Engineer: The surface in question is a patch of helices and adjoining loops on a bacterial PEP-CTERM/exosortase A-associated glycosyltransferase, and the binder is a nanobody.

The target, possibly a single domain of the protein, is: MADYQCTLGGNRVDFNDDPRVHEAPEFYCLDPELWQPEIAIPEQQLLPRLPEGGVRLYHSVGHRDERTRSDGVNIKSSHLYLPLIERLRGEGMVLELIEPTGIPNKEVRFLQVQADIFLDMLTYGWFGANIREAMMLGKPVICFIRPEWLESVREELPDYAEELPVVSATPQTVESVLRDLIAHPQKRREIGRRSREFALKWHSASAGGKRFDAIYRALLAGDPLLRHRN

The starting nanobody is: QVQLQESGGGLVQAGGSLRLSCVASGRSFLLYDFVWFRQAPGKERKFVAAIKDDGTNYAESVKGRFTISRDNAKNTVHLQMNSLKPEDTAVYYCHSQLQYQPRDYWGKGTQVTVSS

Analyst: All structures and binding outcomes here are computed predictions, not measurements. Numbering runs sequentially along each chain rather than following an antibody scheme. Each variant is compared with the reference, meaning the best design so far.

Engineer: What happens with Tyr105 to Gly, in the binder's CDR3 loop?

Analyst: It is predicted to weaken binding. Neither the starting design nor this variant has a reliable placement on the target, so contacts cannot explain the result. Glycine removes an aromatic ring and loosens the backbone, and either could matter.

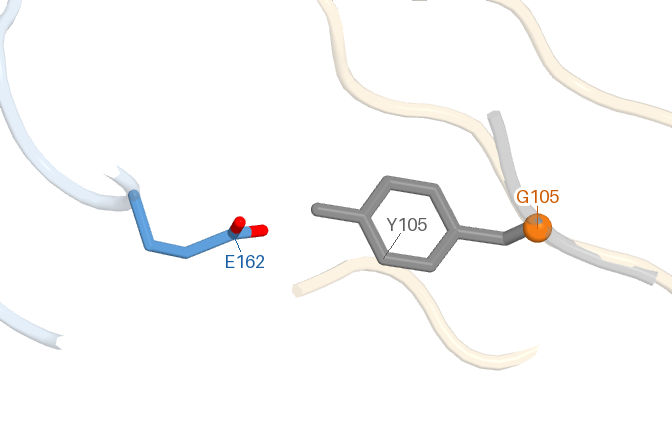
Binder Tyr105 to Gly beside target Glu162, with the old side chain gray, the new one orange and target residues blue. These views use one predicted model apiece and draw its polar contacts as dashes; the discussion ignores those that don't recur across predictions.

Engineer: And Tyr100 to Lys, also in CDR3?

Analyst: Weaker binding is predicted here too. A flexible, positive chain replaces an aromatic ring, but with both poses uncertain, no particular interaction can be blamed.

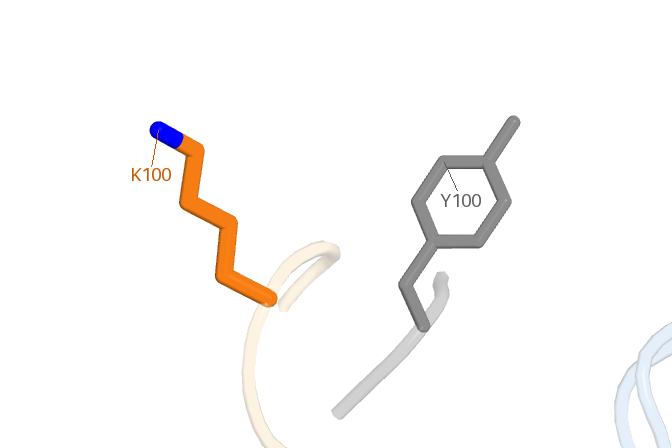
Binder Tyr100 to Lys, with the old binder overlaid on the new pose and no target residue near enough to draw.

Engineer: What about combining Arg27 to Ser in CDR1 with Gln101 to Tyr and Tyr105 to Val in CDR3?

Analyst: Together they are predicted to weaken binding. The variant loses a positive charge and trades a ring at one CDR3 position for a ring at another. Its placement remains unresolved, and the three effects cannot be separated.

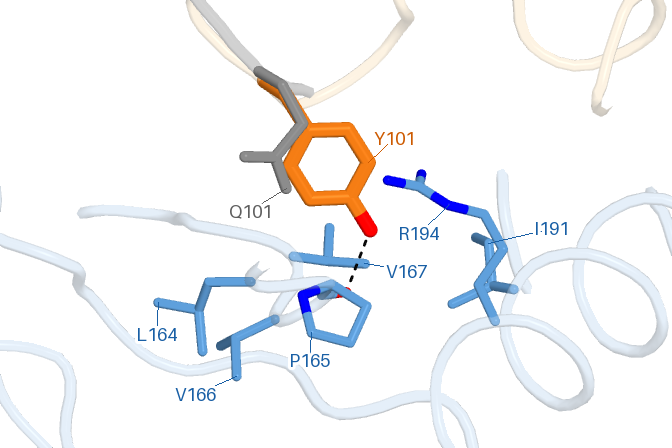
Binder Gln101 to Tyr, with target Leu164, Pro165, Val166, Val167, Ile191 and Arg194.

Engineer: How does Leu31 to Arg, in CDR1, fare?

Analyst: Binding is expected to weaken. A hydrophobic side chain becomes long and charged, though there is no trustworthy pose to show what it meets.

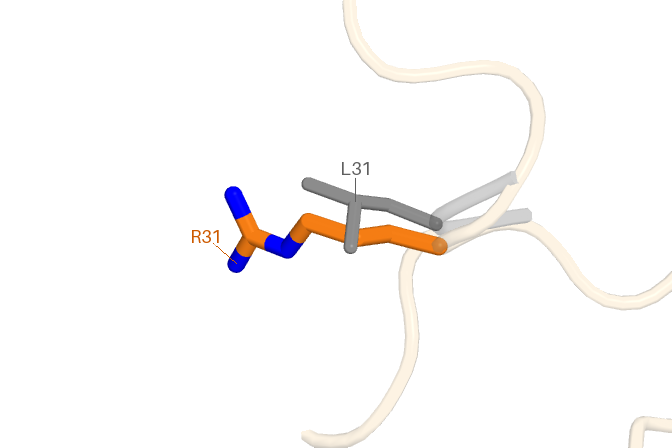
Binder Leu31 to Arg, with the old binder superposed on the new pose and no target residue within drawing range.

Engineer: And Leu31 to Tyr at the same position?

Analyst: That is also predicted to weaken binding, again without a settled pose. Arginine and tyrosine are both larger and more polar than leucine, so this position may prefer a compact hydrophobic group.

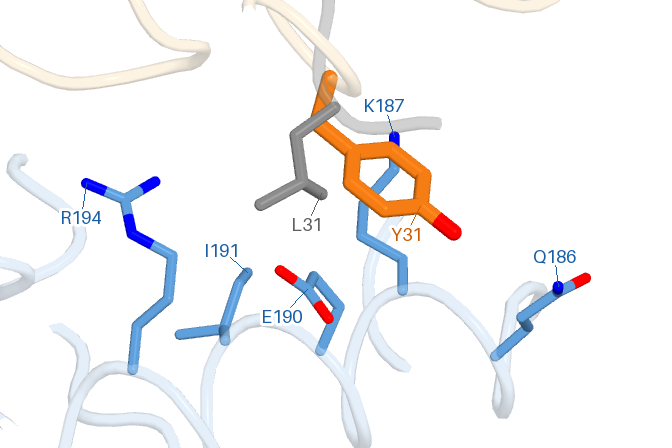
Binder Leu31 to Tyr, with target Gln186, Lys187, Glu190, Ile191 and Arg194.

Engineer: What does Tyr100 to Trp do in CDR3?

Analyst: It weakens predicted binding. The contacts are still unknown, but keeping an aromatic ring is apparently not enough. Tyrosine's size or its hydroxyl may matter, since neither lysine nor tryptophan reproduces them.

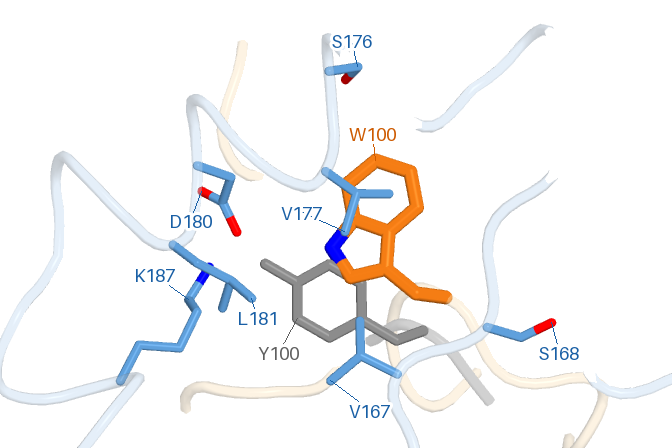
Binder Tyr100 to Trp, with target residues including Val167, Ser168, Asp180 and Leu181.

Engineer: Suppose Leu30 to Asp and Leu31 to Pro in CDR1 come with Arg103 to Asp in CDR3.

Analyst: The set is predicted to weaken binding, so the starting design remains the reference. It removes two hydrophobic leucines, adds negative charge and constrains the backbone with proline. Without a dependable pose, none of these can be singled out.

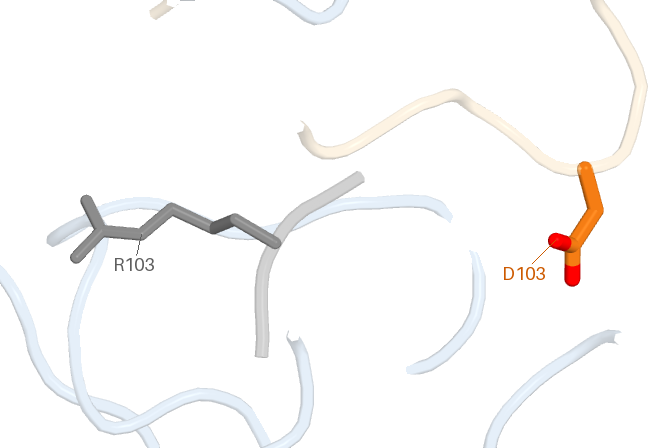
Binder Arg103 to Asp, with the old binder overlaid on the new pose and no target residue close enough to show.

Engineer: What about Arg103 to Gly alone?

Analyst: This mutation is predicted to strengthen binding, and the variant becomes the reference. The nanobody now takes a well-defined position on the target, although its Gly103 makes no consistent contact there. The benefit is probably indirect: glycine may remove an obstructing side chain or let CDR3 bend into a suitable shape. Aspartate also removes the arginine, but its accompanying mutations prevent a clean comparison.

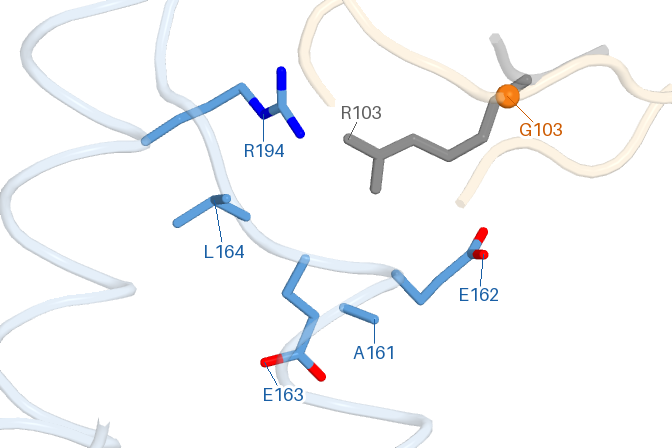
Binder Arg103 to Gly, with target Ala161, Glu162, Glu163, Leu164 and Arg194.

Engineer: How does Ser28 to Ile, in CDR1, compare with that reference?

Analyst: It is predicted to weaken binding sharply. In the reference, binder Ser28 rests against target Glu190 and hydrogen-bonds to it through both backbone and side chain, while also bonding to target Arg193. With isoleucine, the pose becomes uncertain. A branched hydrocarbon with no hydroxyl probably fits poorly against this charged stretch of helix.

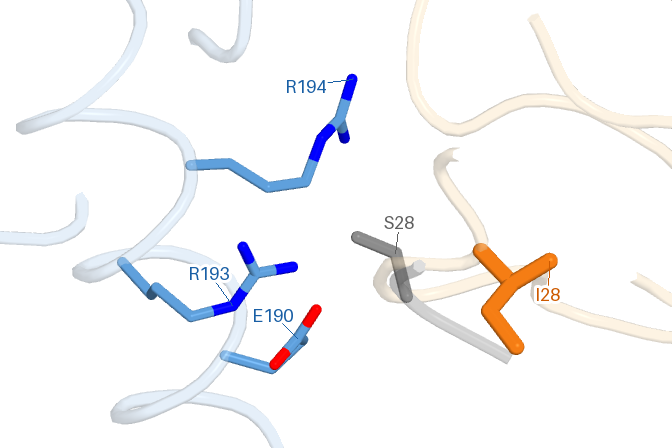
Binder Ser28 to Ile, overlaid on the earlier pose, with target Glu190, Arg193 and Arg194.

Engineer: And nearby, Leu30 to Ile?

Analyst: Binding is predicted to strengthen, and Ile30 is carried forward. The leucine only grazes target Gln186 and Lys187, whereas isoleucine sits against both and against Glu190. These polar residues have hydrocarbon stems, and branching closer to the backbone seems to fit them better.

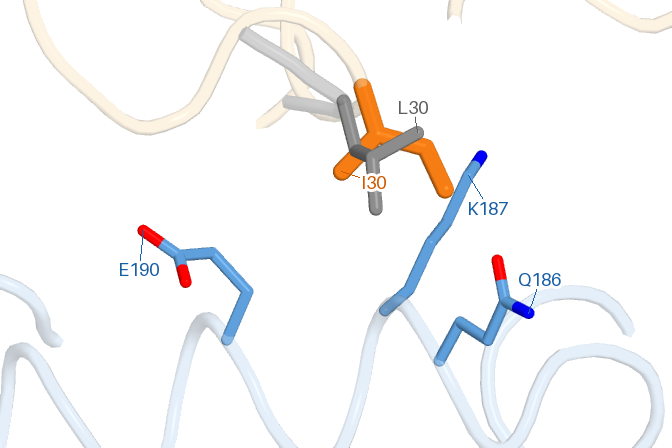
Binder Leu30 to Ile, with target Gln186, Lys187 and Glu190.

Engineer: What of Ile30 to Tyr, Asp53 to Ser and Tyr100 to Glu, one in each CDR?

Analyst: They are predicted to weaken binding greatly, and no reliable pose survives. Besides the packing of Ile30, the reference has a salt bridge from binder Asp53 to target Lys187, although that aspartate also lies near the like-charged target Asp180. Binder Tyr100 nestles against target Val167, Val177 and Leu181, hydrogen-bonds to Asp180 and pairs backbone to backbone with Ser168.

Serine cannot keep the salt bridge, and glutamate would bring negative charge to a hydrophobic patch beside an acid. Both are plausible costs, but no mutation is isolated.

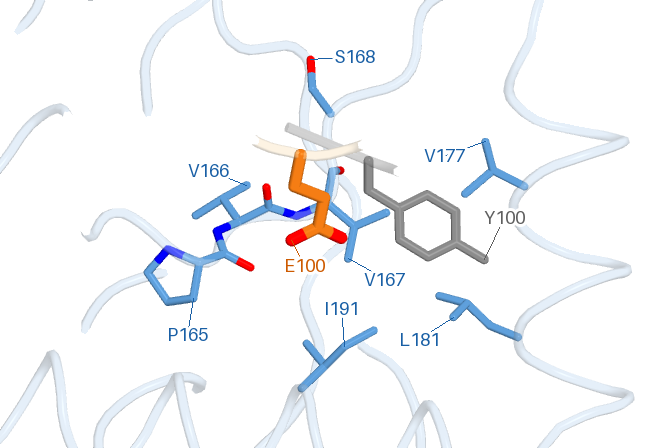
Binder Tyr100 to Glu, overlaid on the earlier pose, with target residues including Val167, Ser168, Val177 and Leu181.

Engineer: How about Asp54 to Glu in CDR2, with Leu98 to Tyr and Gln101 to Leu in CDR3?

Analyst: The combination is predicted to strengthen binding, and all three enter the reference. Binder Leu98 only brushes target Arg194, while tyrosine lies against it and forms a hydrogen bond. Binder Gln101 touches target Pro165 and hydrogen-bonds to Arg194 and the backbone of Pro165 and Val166. Leucine exchanges those contacts for packing against target Ile145, Leu164 and Ser168. Neither acid at binder position 54 holds a steady contact in this comparison.

Elsewhere, binder Ile30 loses its packing with target Glu190, as does binder Tyr100 with target Val177. The leucine may suit the hydrophobic loop residues while the new tyrosine takes over the bond to arginine, but credit belongs to the group.

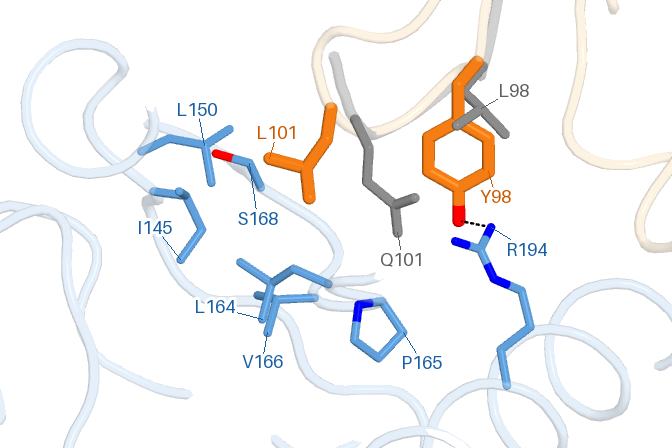
Binder Gln101 to Leu and Leu98 to Tyr, with target residues including Ile145, Leu164, Ser168 and Arg194.

Engineer: What follows from Ser28 to Arg, Asp53 to Glu and Tyr105 to Arg, spread across the three CDRs?

Analyst: Much weaker binding is predicted, and the placement becomes unclear. In the reference, binder Ser28 touches and hydrogen-bonds to target Glu190, binder Asp53 pairs with target Lys187, and binder Tyr105 hydrogen-bonds to target Glu162. Arginines might seem to suit those glutamates, and Glu53 keeps the negative charge. The result suggests that length and geometry matter as well as charge, though it does not show which mutation does the harm.

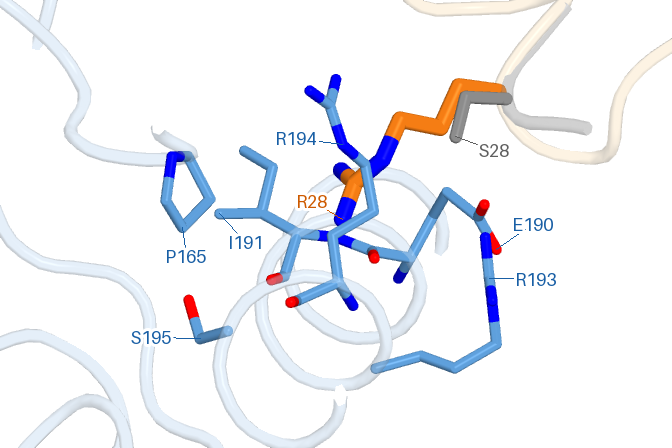
Binder Ser28 to Arg, overlaid on the earlier pose, with target residues including Glu190, Arg193 and Arg194.

Engineer: And Leu31 to Trp, in CDR1?

Analyst: It is predicted to weaken binding severely. Binder Leu31 fits against target Lys187, Glu190 and Ile191, and the tryptophan variant has no dependable pose. Its double ring is probably too large for the space, which agrees with the results for arginine and tyrosine.

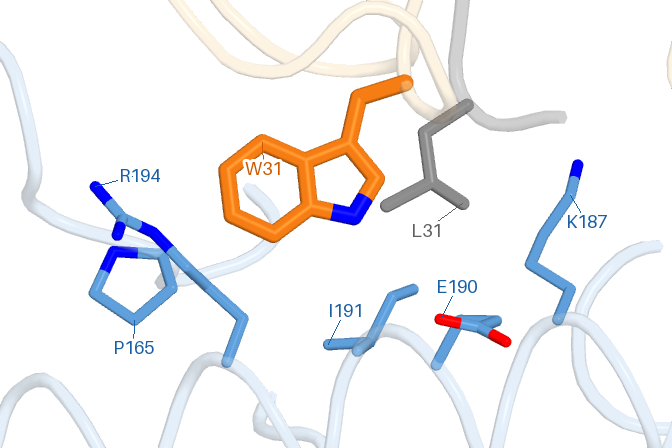
Binder Leu31 to Trp, with target Pro165, Lys187, Glu190, Ile191 and Arg194.

Engineer: What does Gly55 to Asp do in CDR2?

Analyst: It is predicted to strengthen binding, so it is kept. Neither residue contacts the target consistently, although binder Ile30 regains its packing against target Glu190. Aspartate might restrain the loop or alter the local electrostatics, but the contacts offer no direct explanation.

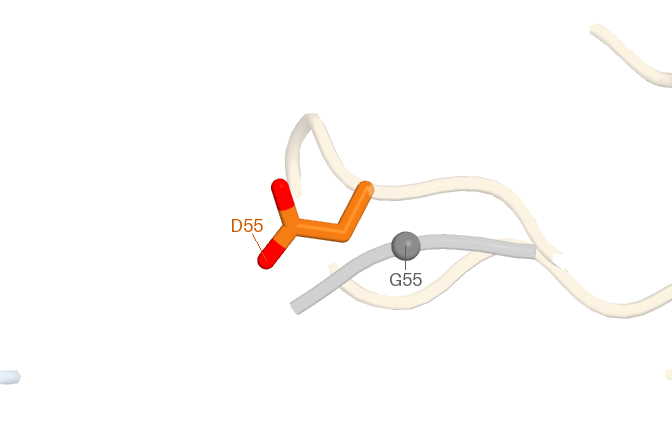
Binder Gly55 to Asp, with no target residue near enough to draw.

Engineer: Which design comes out best overall?

Analyst: The one carrying Leu30 to Ile, Asp54 to Glu, Gly55 to Asp, Leu98 to Tyr, Gln101 to Leu and Arg103 to Gly. It is predicted to bind far more strongly than the start, with a confidently modelled interface.

Its sequence is: QVQLQESGGGLVQAGGSLRLSCVASGRSFILYDFVWFRQAPGKERKFVAAIKDEDTNYAESVKGRFTISRDNAKNTVHLQMNSLKPEDTAVYYCHSQYQYLPGDYWGKGTQVTVSS

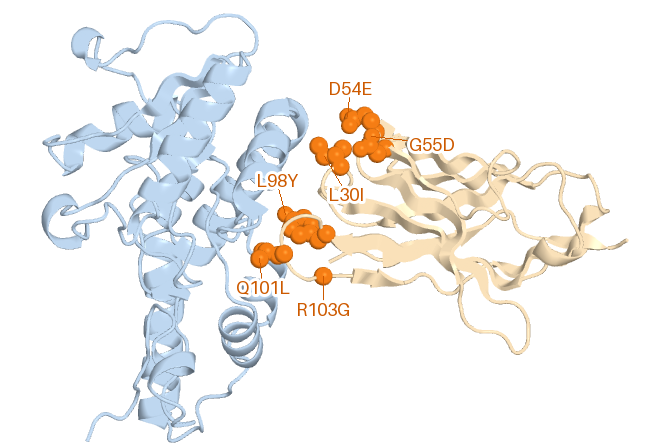
The whole final complex, with the target pale blue, the binder pale orange and side chains that differ from the start as orange spheres.

Engineer: So what does this target want from a binder?

Analyst: Along the target helix bearing Lys187, Glu190 and Ile191, the predictions favor a small hydrogen-bonding serine at binder position 28 and compact hydrophobic side chains, Ile30 and Leu31. In CDR3, they favor Tyr100 against target Val167 and Ile191 with a hydrogen bond to Asp180. Binder Tyr98 on target Arg194 and binder Leu101 on target Ile145 and Leu164 are favored as part of a group.

Polar contacts complete the modelled interface. Binder Arg27 and Asp53 form salt bridges with target Glu197 and Lys187, respectively, though each also sits near a like charge. Binder Glu54, Gln99 and Tyr105 hydrogen-bond to target His184, Lys187 and Glu162, in that order. Binder Gly103 and Asp55 appear to help indirectly.

The predictions argue against larger side chains at binder positions 28 and 31, against replacing Tyr100 or Tyr105, and against assuming that a complementary charge makes up for a change in shape.